# Fitting a nanobody to a Rhodospirillaceae proteophosphoglycan

How does a binder cover an oily surface when charged groups lie all around it? Burying hydrocarbon is favorable, but a polar group that loses its water needs a new partner. Our site on a proteophosphoglycan from Rhodospirillaceae poses this problem, with leucine, valine, proline and phenylalanine set among glutamates, lysines and arginines.

The target sequence is: MAGSYKKTKSSDMQLTEPSKQVERIADLESRIPIKDFEMRIAKDGVWYHQGKPIKRLPLVKLFASVLRKEEDESYWLVTPVEKGTIEVEDAPFLAVEVQRVISNENKPFNTDFSFRTNLDEVVTCGLEHPLRVDVDPETEEPNPYIVVRDGLEAKITRSVFYELIDAANERIIDGKRFLGIWSKGIFFQLGQIDTD

The starting nanobody is: QVQLVESGGALVQPGGSLRLSCAASGFTNDIFMMSWYRQAPGKEREWVAAILSLDDRTSYEDSVKGRFTISRDDARNTVYLQMNSLKPEDTAVYYCARYDFEIRTIYSYWGQGTQVTVSS

The predicted pose of the binder on its target:
Amino acid sequence: MAGSYKKTKSSDMQLTEPSKQVERIADLESRIPIKDFEMRIAKDGVWYHQGKPIKRLPLVKLFASVLRKEEDESYWLVTPVEKGTIEVEDAPFLAVEVQRVISNENKPFNTDFSFRTNLDEVVTCGLEHPLRVDVDPETEEPNPYIVVRDGLEAKITRSVFYELIDAANERIIDGKRFLGIWSKGIFFQLGQIDTD
Amino acid sequence: QVQLVESGGALVQPGGSLRLSCAASGFTNDIFMMSWYRQAPGKEREWVAAILSLDDRTSYEDSVKGRFTISRDDARNTVYLQMNSLKPEDTAVYYCARYDFEIRTIYSYWGQGTQVTVSS
């Protein structure tokens, strides 16, 4: 039952002003009814409802604010009054811009890489927002991702990935050569370099 | 500074109709969800209906589907609950709630309620 979302001290005595309460929606009440949202996030980052694109960015941002990824890899929208799964074809976000920031510190690993998503969230690559590259074993195509929040990832677009490659450093790990980026003092591999 | 005020609660006979209103003032965010809840004596508050500000999509608790209709008048900053075919089990204090959404945080605001009594 969604009616237990907010606790008031004495509702009979509330005369004039609504109370404000802050609560993390991710702490789900089991009694929130399940609803079919009929929504899908396509590979290109477009949100669909009943097969039609949602064109209003503020509405997409609202739904993204209640998006949750569960341990079984399913994706849910969770509001105070209803919850339900949605389809996500690849990742729920796209990383559409990257910015390299160089620290003034006297260290060879003084760069940070910050990514902006198609919904205008900004995250800096590091332990809290790790980058990974998943290589298709059949085509050898790289599929790069960065964690945005709570297990929700952004697919890094091809153009942003090429910017990362252009800024990459080489490192030898276990006798193999890798291209990668340093961010927050951590080396994130982008791909292995072929040796002759 | 922000306020939600419910009105329209009354005593009505079974099978009758009522229209509840929730007037909102002082809110600046155009992205929100409005809901009606009700609470009968000795029971937990339960959700009744909701409407989303941006596209006016609605949802209803199963026991009120087909009898209750939630709607908005954006120009008046008012949300309505049209209640038809009222039953004694609809007797409750009806509360208006507003939810403003941010990443990982929901702000909720509540009115003081309006009494609906369905009795012969």
């Amino acid at each position: 039952m969604a009616g237990s979302y907010k606790k008031t001290k004495s509702s009979d005595m509330q005369l004039t002003e609504p109370s404000k309460q802050v609560e993390r929606i991710a702490d789900l009440e089991s009694r929130i009814p399940i609803k079919d949202f009929e929504m899908r996030i396509a590979k290109d980052g477009v949100w669909y409802h009943q097969g039609k694109p949602i064109k209003r960015l503020p509405l997409v941002k609202l739904f993204a604010s209640v998006l949750r990824k569960e341990e079984d890899e399913s994706y849910w929208l969770v509001t105070p009054v209803e919850k339900g799964t949605i389809e996500v074809e690849d990742a729920p976000f796209l990383a559409v811009e990257v910015q390299r920031v160089i620290s003034n510190e006297n260290k060879p690993f003084n760069t940070d890489f910050s990514f902006r998503t198609n919904l205008d969230e900004v995250v800096t690559c590091g332990l809290e927002h790790p980058l990974r590259v998943d290589v298709d074993p059949e085509t050898e195509e790289p599929n790069p991702y960065i964690v945005v929040r709570d297990g929700l990832e952004a697919k890094i677009t091809r153009s942003v990935f090429y910017e990362l490659i252009d800024a990459a450093n080489e490192r030898i790990i276990d006798g193999k050569r890798f291209l990668g980026i340093w961010s927050k003092g951590i080396f994130f591999q982008l791909g292995q370099i072929d040796t002759d | 500074q922000v306020q939600l005020v419910e009105s329209g609660g009354a005593l009505v006979q079974p099978g009758g109709s009522l229209r509840l209103s929730c007037a909102a003032s002082g809110f600046t965010n155009d992205i929100f969800m409005m809901s009606w809840y009700r609470q009968a004596p000795g029971k937990e508050r339960e959700w009744v209906a909701a409407i989303l500000s941006l596209d006016d999509r609605t949802s209803y608790e199963d026991s009120v589907k087909g009898r209750f209709t939630i709607s908005r008048d954006d120009a008046r900053n008012t949300v309505y609950l049209q209640m038809n075919s009222l039953k004694p089990e609809d007797t409750a204090v009806y509360y208006c709630a507003r939810y403003d959404f941010e990443i990982r945080t929901i702000y909720s605001y509540w009115g003081q309620g309006t009494q609906v009594t369905v009795s012969s």

Residues are numbered sequentially along each chain, without an antibody numbering scheme. Every structure and effect here is computed, and none has been confirmed by experiment. Each variant is made from the best design so far, which we call the template.

## 1. D55T

Is the D55T variant predicted to bind less well than the starting design? Yes, less well. D55, in CDR2, rests against target L59. Threonine removes the charge and branches close to the backbone, and either change might matter. The variant cannot be placed reliably on the target, so the cause stays open. We keep aspartate.

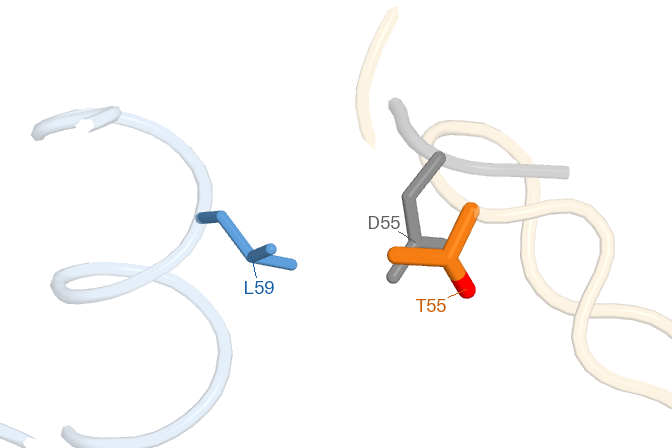
D55T beside target L59, with the old side chain gray, the new one orange and the target's residues blue. The close-ups each come from a single predicted structure, whose polar contacts are dashed; the text counts only contacts that most of the models share.

## 2. Y99I

Rank Y99I against the template: which is expected to bind more strongly? The template, by a wide margin. Y99, in CDR3, lies against target P80. No dependable pose emerges for the variant, but aromatic faces pair well with proline rings, and isoleucine probably cannot supply that fit.

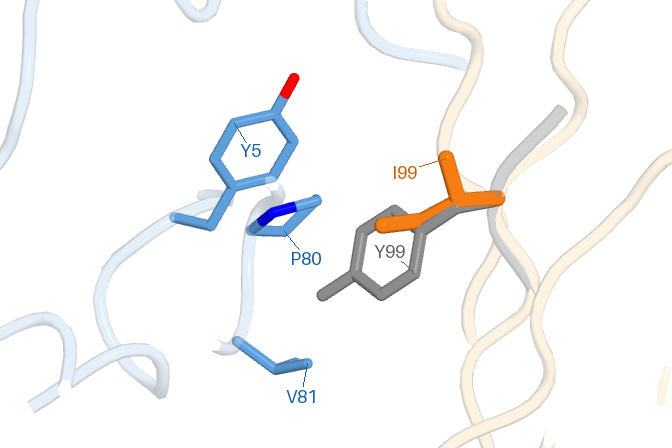
Y99I laid onto the earlier design's pose, with target Y5, P80 and V81.

## 3. F101G

Does predicted binding get worse or better with F101G? Much worse, most likely. F101 in CDR3 spans target L62, V66 and P80, joining helix and loop surfaces. The variant's position is uncertain, but glycine has no side chain and would presumably leave that nonpolar patch uncovered.

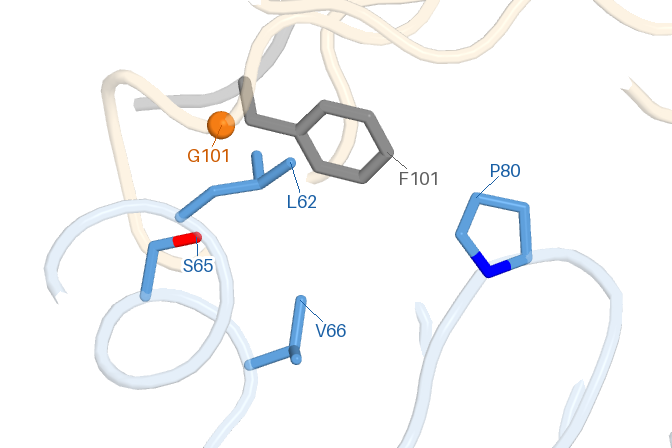
F101G with target L62, S65, V66 and P80.

## 4. S59H

Should we expect S59H to bind less well than the template? Yes, far less well. The small hydroxyl of S59, in CDR2, makes a hydrogen bond to target E82. Histidine can also donate a hydrogen bond, but its ring may be too bulky for this geometry. We have no trustworthy pose to check that against, and serine stays.

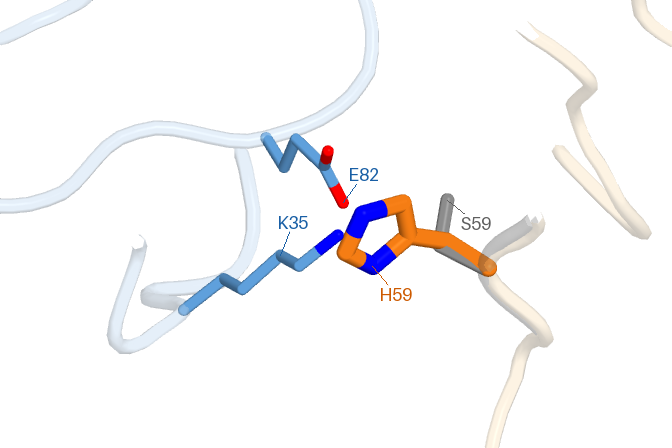
S59H laid onto the earlier design's pose, near target K35 and E82.

## 5. I31T and L54I

Which binds more strongly in the prediction, the template or I31T with L54I? The variant appears stronger and becomes the template. In CDR1, T31 touches target L62 just as isoleucine does. In CDR2, I54 keeps the backbone hydrogen bond to target R56 and the packing against P58 and L59, and also reaches L62. The different branching may suit this helix, though neither substitution can take the credit alone.

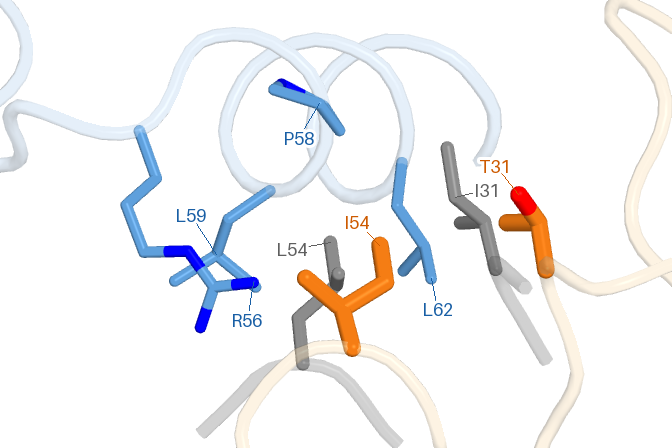
L54I and I31T with target R56, P58, L59 and L62.

## 6. R57W

Can you tell me whether modelled binding gets worse or better with R57W? Much better, most likely, and we carry it forward. R57 in CDR2 lies against target F63, whereas tryptophan meets both F63 and H49. A broad, uncharged ring plausibly suits these aromatic neighbors better.

The whole binder also moves. Its M33 reaches target P80, and its Y37 hydrogen-bonds to that proline's backbone and touches target V81. In exchange, binder I54, F101 and I103 lose contact with target R56, P80 and R149, respectively.

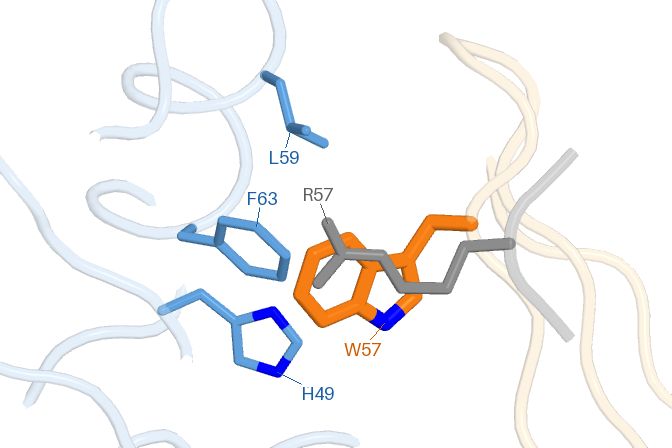
R57W with target H49, L59 and F63.

## 7. Y99L and Y107D

Is Y99L with Y107D predicted to bind less well than the template? Yes, far less well. In the template's CDR3, Y99 covers target P80, while Y107 hydrogen-bonds to target Q21 and touches I25 and L28. The variant has no reliable pose. Losing the ring at 99 could be enough, judging by Y99I, and a charge near hydrocarbon may add to the cost.

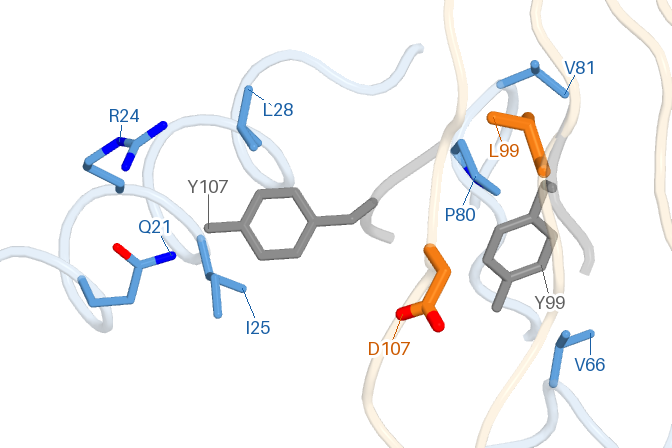
Y107D and Y99L laid onto the earlier design's pose, with target Q21, I25, L28 and P80 among the residues drawn.

## 8. F101W

Rank F101W against the template: which should bind more strongly? The prediction favors the template. Here F101 touches target L62 and V66. Tryptophan keeps L62, trades V66 for P80 and hydrogen-bonds to target S65. The binder shifts, gaining CDR3 contacts with target K20, E23 and I25 but losing framework contacts with P80, V81 and E82. The larger ring may disturb more than its new bond repays.

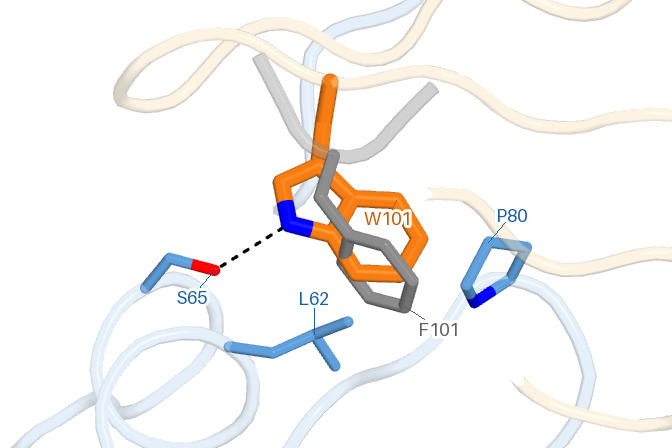
F101W with target L62, S65 and P80, the old binder laid onto the new pose.

## 9. R104N and Y107A

Does computed binding get worse or better with R104N and Y107A, both in CDR3? Most likely neither, so the template stands. The salt bridge from R104 to target D150 becomes a hydrogen bond, and N104 adds a backbone bond to target I25. A107 gives up tyrosine's contacts and only grazes target K20, Q21 and V22.

As the pose adjusts, other CDR3 contacts form and some framework contacts go. Either these side chains contribute little, or the gains offset the losses.

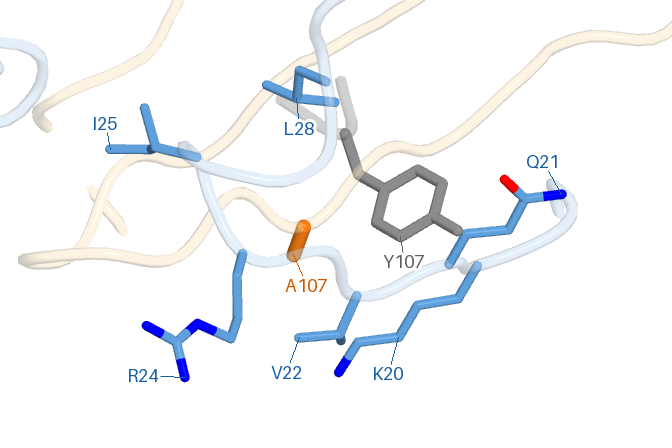
Y107A with target K20, Q21, V22, R24, I25 and L28.

## 10. I103P

Is I103P expected to bind less well than the template? No, better, and it becomes our template. Neither residue at this CDR3 position keeps a steady hold on the target, so direct contact does not explain the gain. Proline restricts the backbone and may favor a useful loop shape.

In the new pose, binder W47, W57 and Y99 reach target P33, M39 and E23, respectively. Binder Y37 leaves target P80 and V81, and binder W47 leaves target E82.

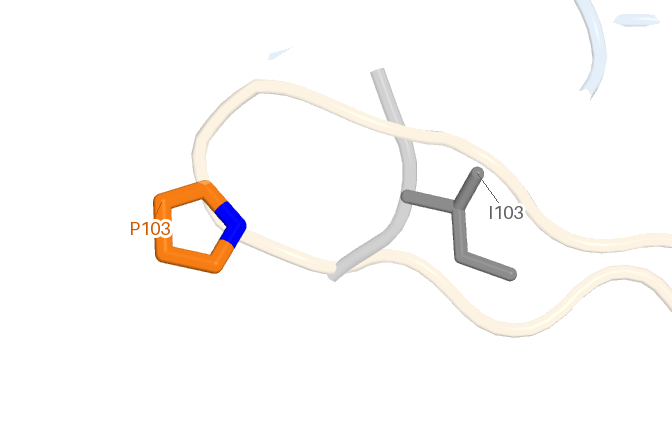
I103P with the old binder laid onto the new pose and no target residue close enough to draw.

## 11. S108I

Set S108I beside the template: which has the stronger predicted binding? The template does. S108 in CDR3 pairs its backbone with target Q21, and both touches and hydrogen-bonds to target E23. Isoleucine merely brushes this stretch, and the backbone bond from binder I106 to target E23 also disappears. A small polar residue seems to let the two chains lie close together.

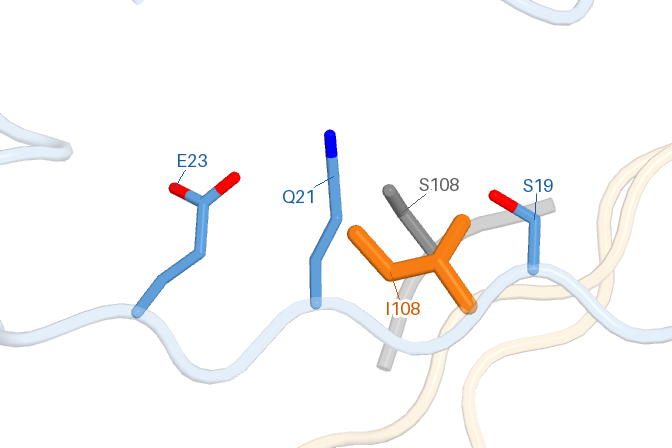
S108I with target S19, Q21 and E23.

## 12. L52R and S59R

Would you expect binding to get worse or better with L52R and S59R in CDR2? Much worse, by the prediction. R52 still touches target L62 and F63, but brings a charge to a patch that leucine covers with hydrocarbon. R59 loses serine's bond to target E82 and approaches the positive target K35. Charge burial and repulsion are both plausible costs, and this pair cannot separate them.

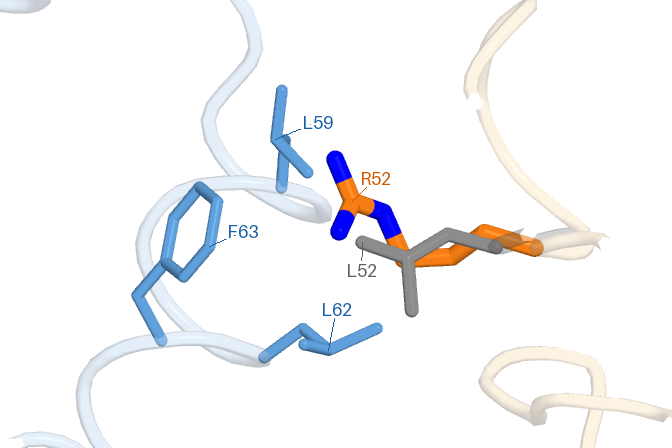
L52R with target L59, L62 and F63.

## 13. Y99V and Y107F

Does Y99V with Y107F bind less well than the template in the prediction? Yes, far less well. V99 keeps target P80 but loses E23, and F107 keeps target K20 but loses V22. Neighboring CDR3 contacts with target E23 and P80 fall away too. Suspicion falls mainly on position 99, since Y99I alone is very costly and the variant containing Y107A holds level.

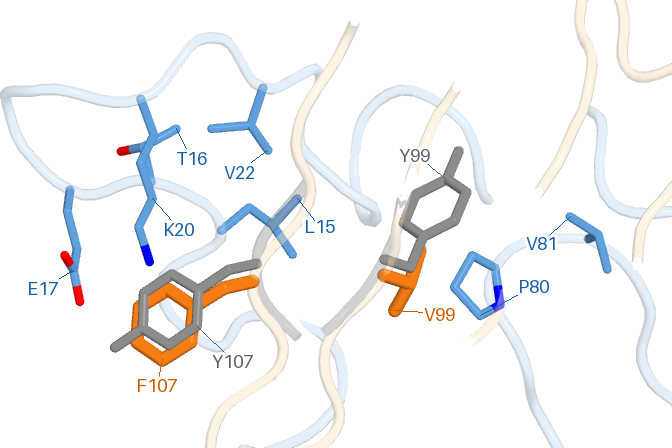
Y107F and Y99V with target residues including K20, V22, P80 and V81.

## 14. L52D and R104G

Rank L52D with R104G against the template: which is modelled to bind more strongly? The template, by far. Its L52 covers target L62 and F63, while its R104 forms a salt bridge with target D150, close to the like charge of target R149. The variant finds no convincing placement. A carboxylate on the oily patch is a likely penalty, though glycine also removes the bridge and may loosen CDR3.

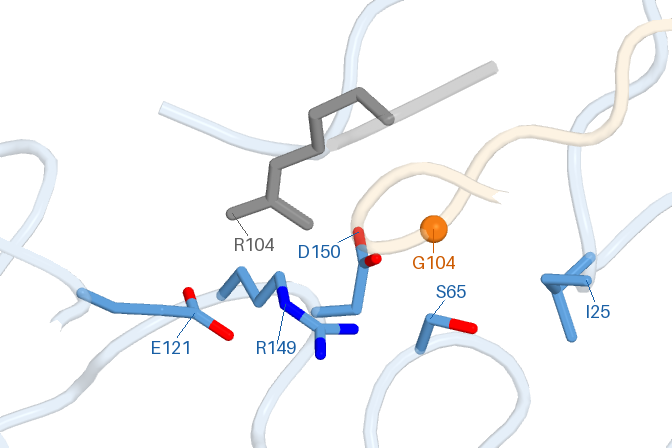
R104G with target I25, S65, E121, R149 and D150.

## 15. W57I

Can you tell me whether predicted binding gets worse or better with W57I? Worse, most likely. W57 spans target M39, H49 and F63, while isoleucine reaches only target L59. Binder M33 and A50 also slip off target P80 and V81, respectively. Being hydrophobic is apparently not enough here, and the ring's breadth seems to matter.

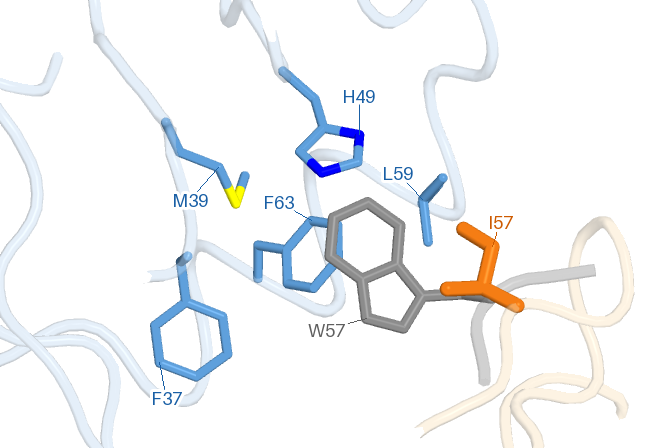
W57I with target F37, M39, H49, L59 and F63.

## 16. D55S and S59D

Is D55S with S59D computed to bind less well than the template? Yes, much less well. S55 still touches target L59 but lacks the salt bridge that D55 now makes with target R56. D59 gains a salt bridge to target K35, yet puts a negative charge beside target E82, serine's hydrogen-bond partner. The new ion pair probably cannot repay the lost interactions and the repulsion.

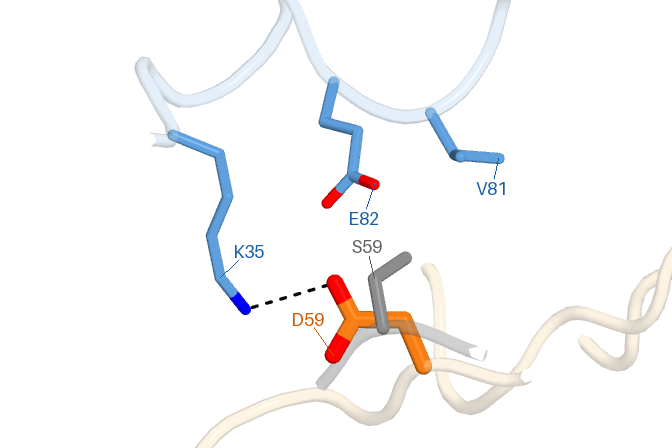
S59D with target K35, V81 and E82.

## 17. I106V

Rank I106V against the template: which is expected to bind more strongly? The template. I106 in CDR3 pairs its backbone with target E23 and nestles against E23, I25 and P80. Valine, one carbon smaller, retains only target I25, and binder Y99 loses target E23 as well. That extra carbon may help seat the loop where its backbone can bond.

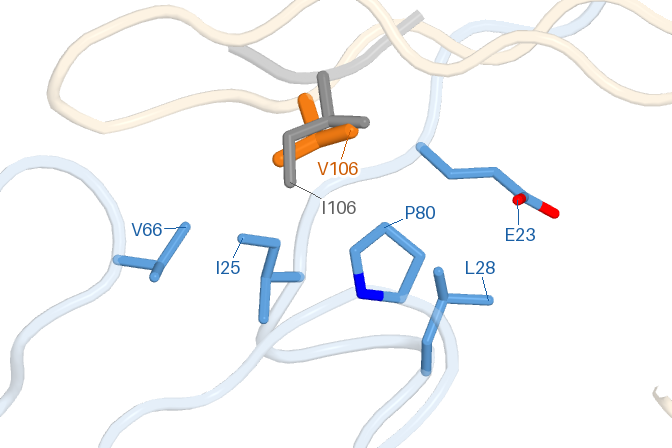
I106V with target E23, I25, L28, V66 and P80.

## What does this target want from a binder?

The best design carries I31T, L54I, R57W and I103P. It is predicted to bind far better than the starting nanobody, with moderate confidence in the modelled interface.

Its sequence is: QVQLVESGGALVQPGGSLRLSCAASGFTNDTFMMSWYRQAPGKEREWVAAILSIDDWTSYEDSVKGRFTISRDDARNTVYLQMNSLKPEDTAVYYCARYDFEPRTIYSYWGQGTQVTVSS

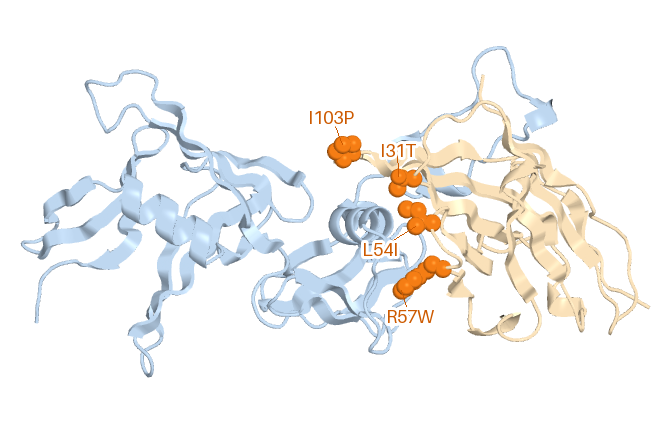
The final complex, with the target pale blue, the binder pale orange and the side chains that differ from the start as orange spheres.

In CDR2, the predictions favor nonpolar cover for the target's helical patch. Binder W57 spreads over target M39, H49 and F63, outperforming both arginine and isoleucine. Binder L52 and I54 gather around target L62, joined by T31 from CDR1, although I54 and T31 are supported only as a pair. At the polar edge, the favored residues are aspartate at binder 55, facing target R56, and a small, neutral serine at binder 59, facing target E82.

In CDR3, the predictions favor tyrosine at 99 over target P80, and phenylalanine at 101 across target L62, V66 and P80. Isoleucine at 106 and serine at 108 support backbone pairing with the target strand at E23 and Q21. Proline at 103 helps without a steady contact of its own, while binder positions 104 and 107 appear more forgiving, at least of asparagine and alanine together.

The same predictions discourage aliphatic replacements at binder 99, glycine or tryptophan at 101, a shorter side chain at 106 and a bulky hydrophobe at 108. Histidine at 59 also fares badly, as do charges at 52 and 59, though the evidence on charges comes only from paired substitutions.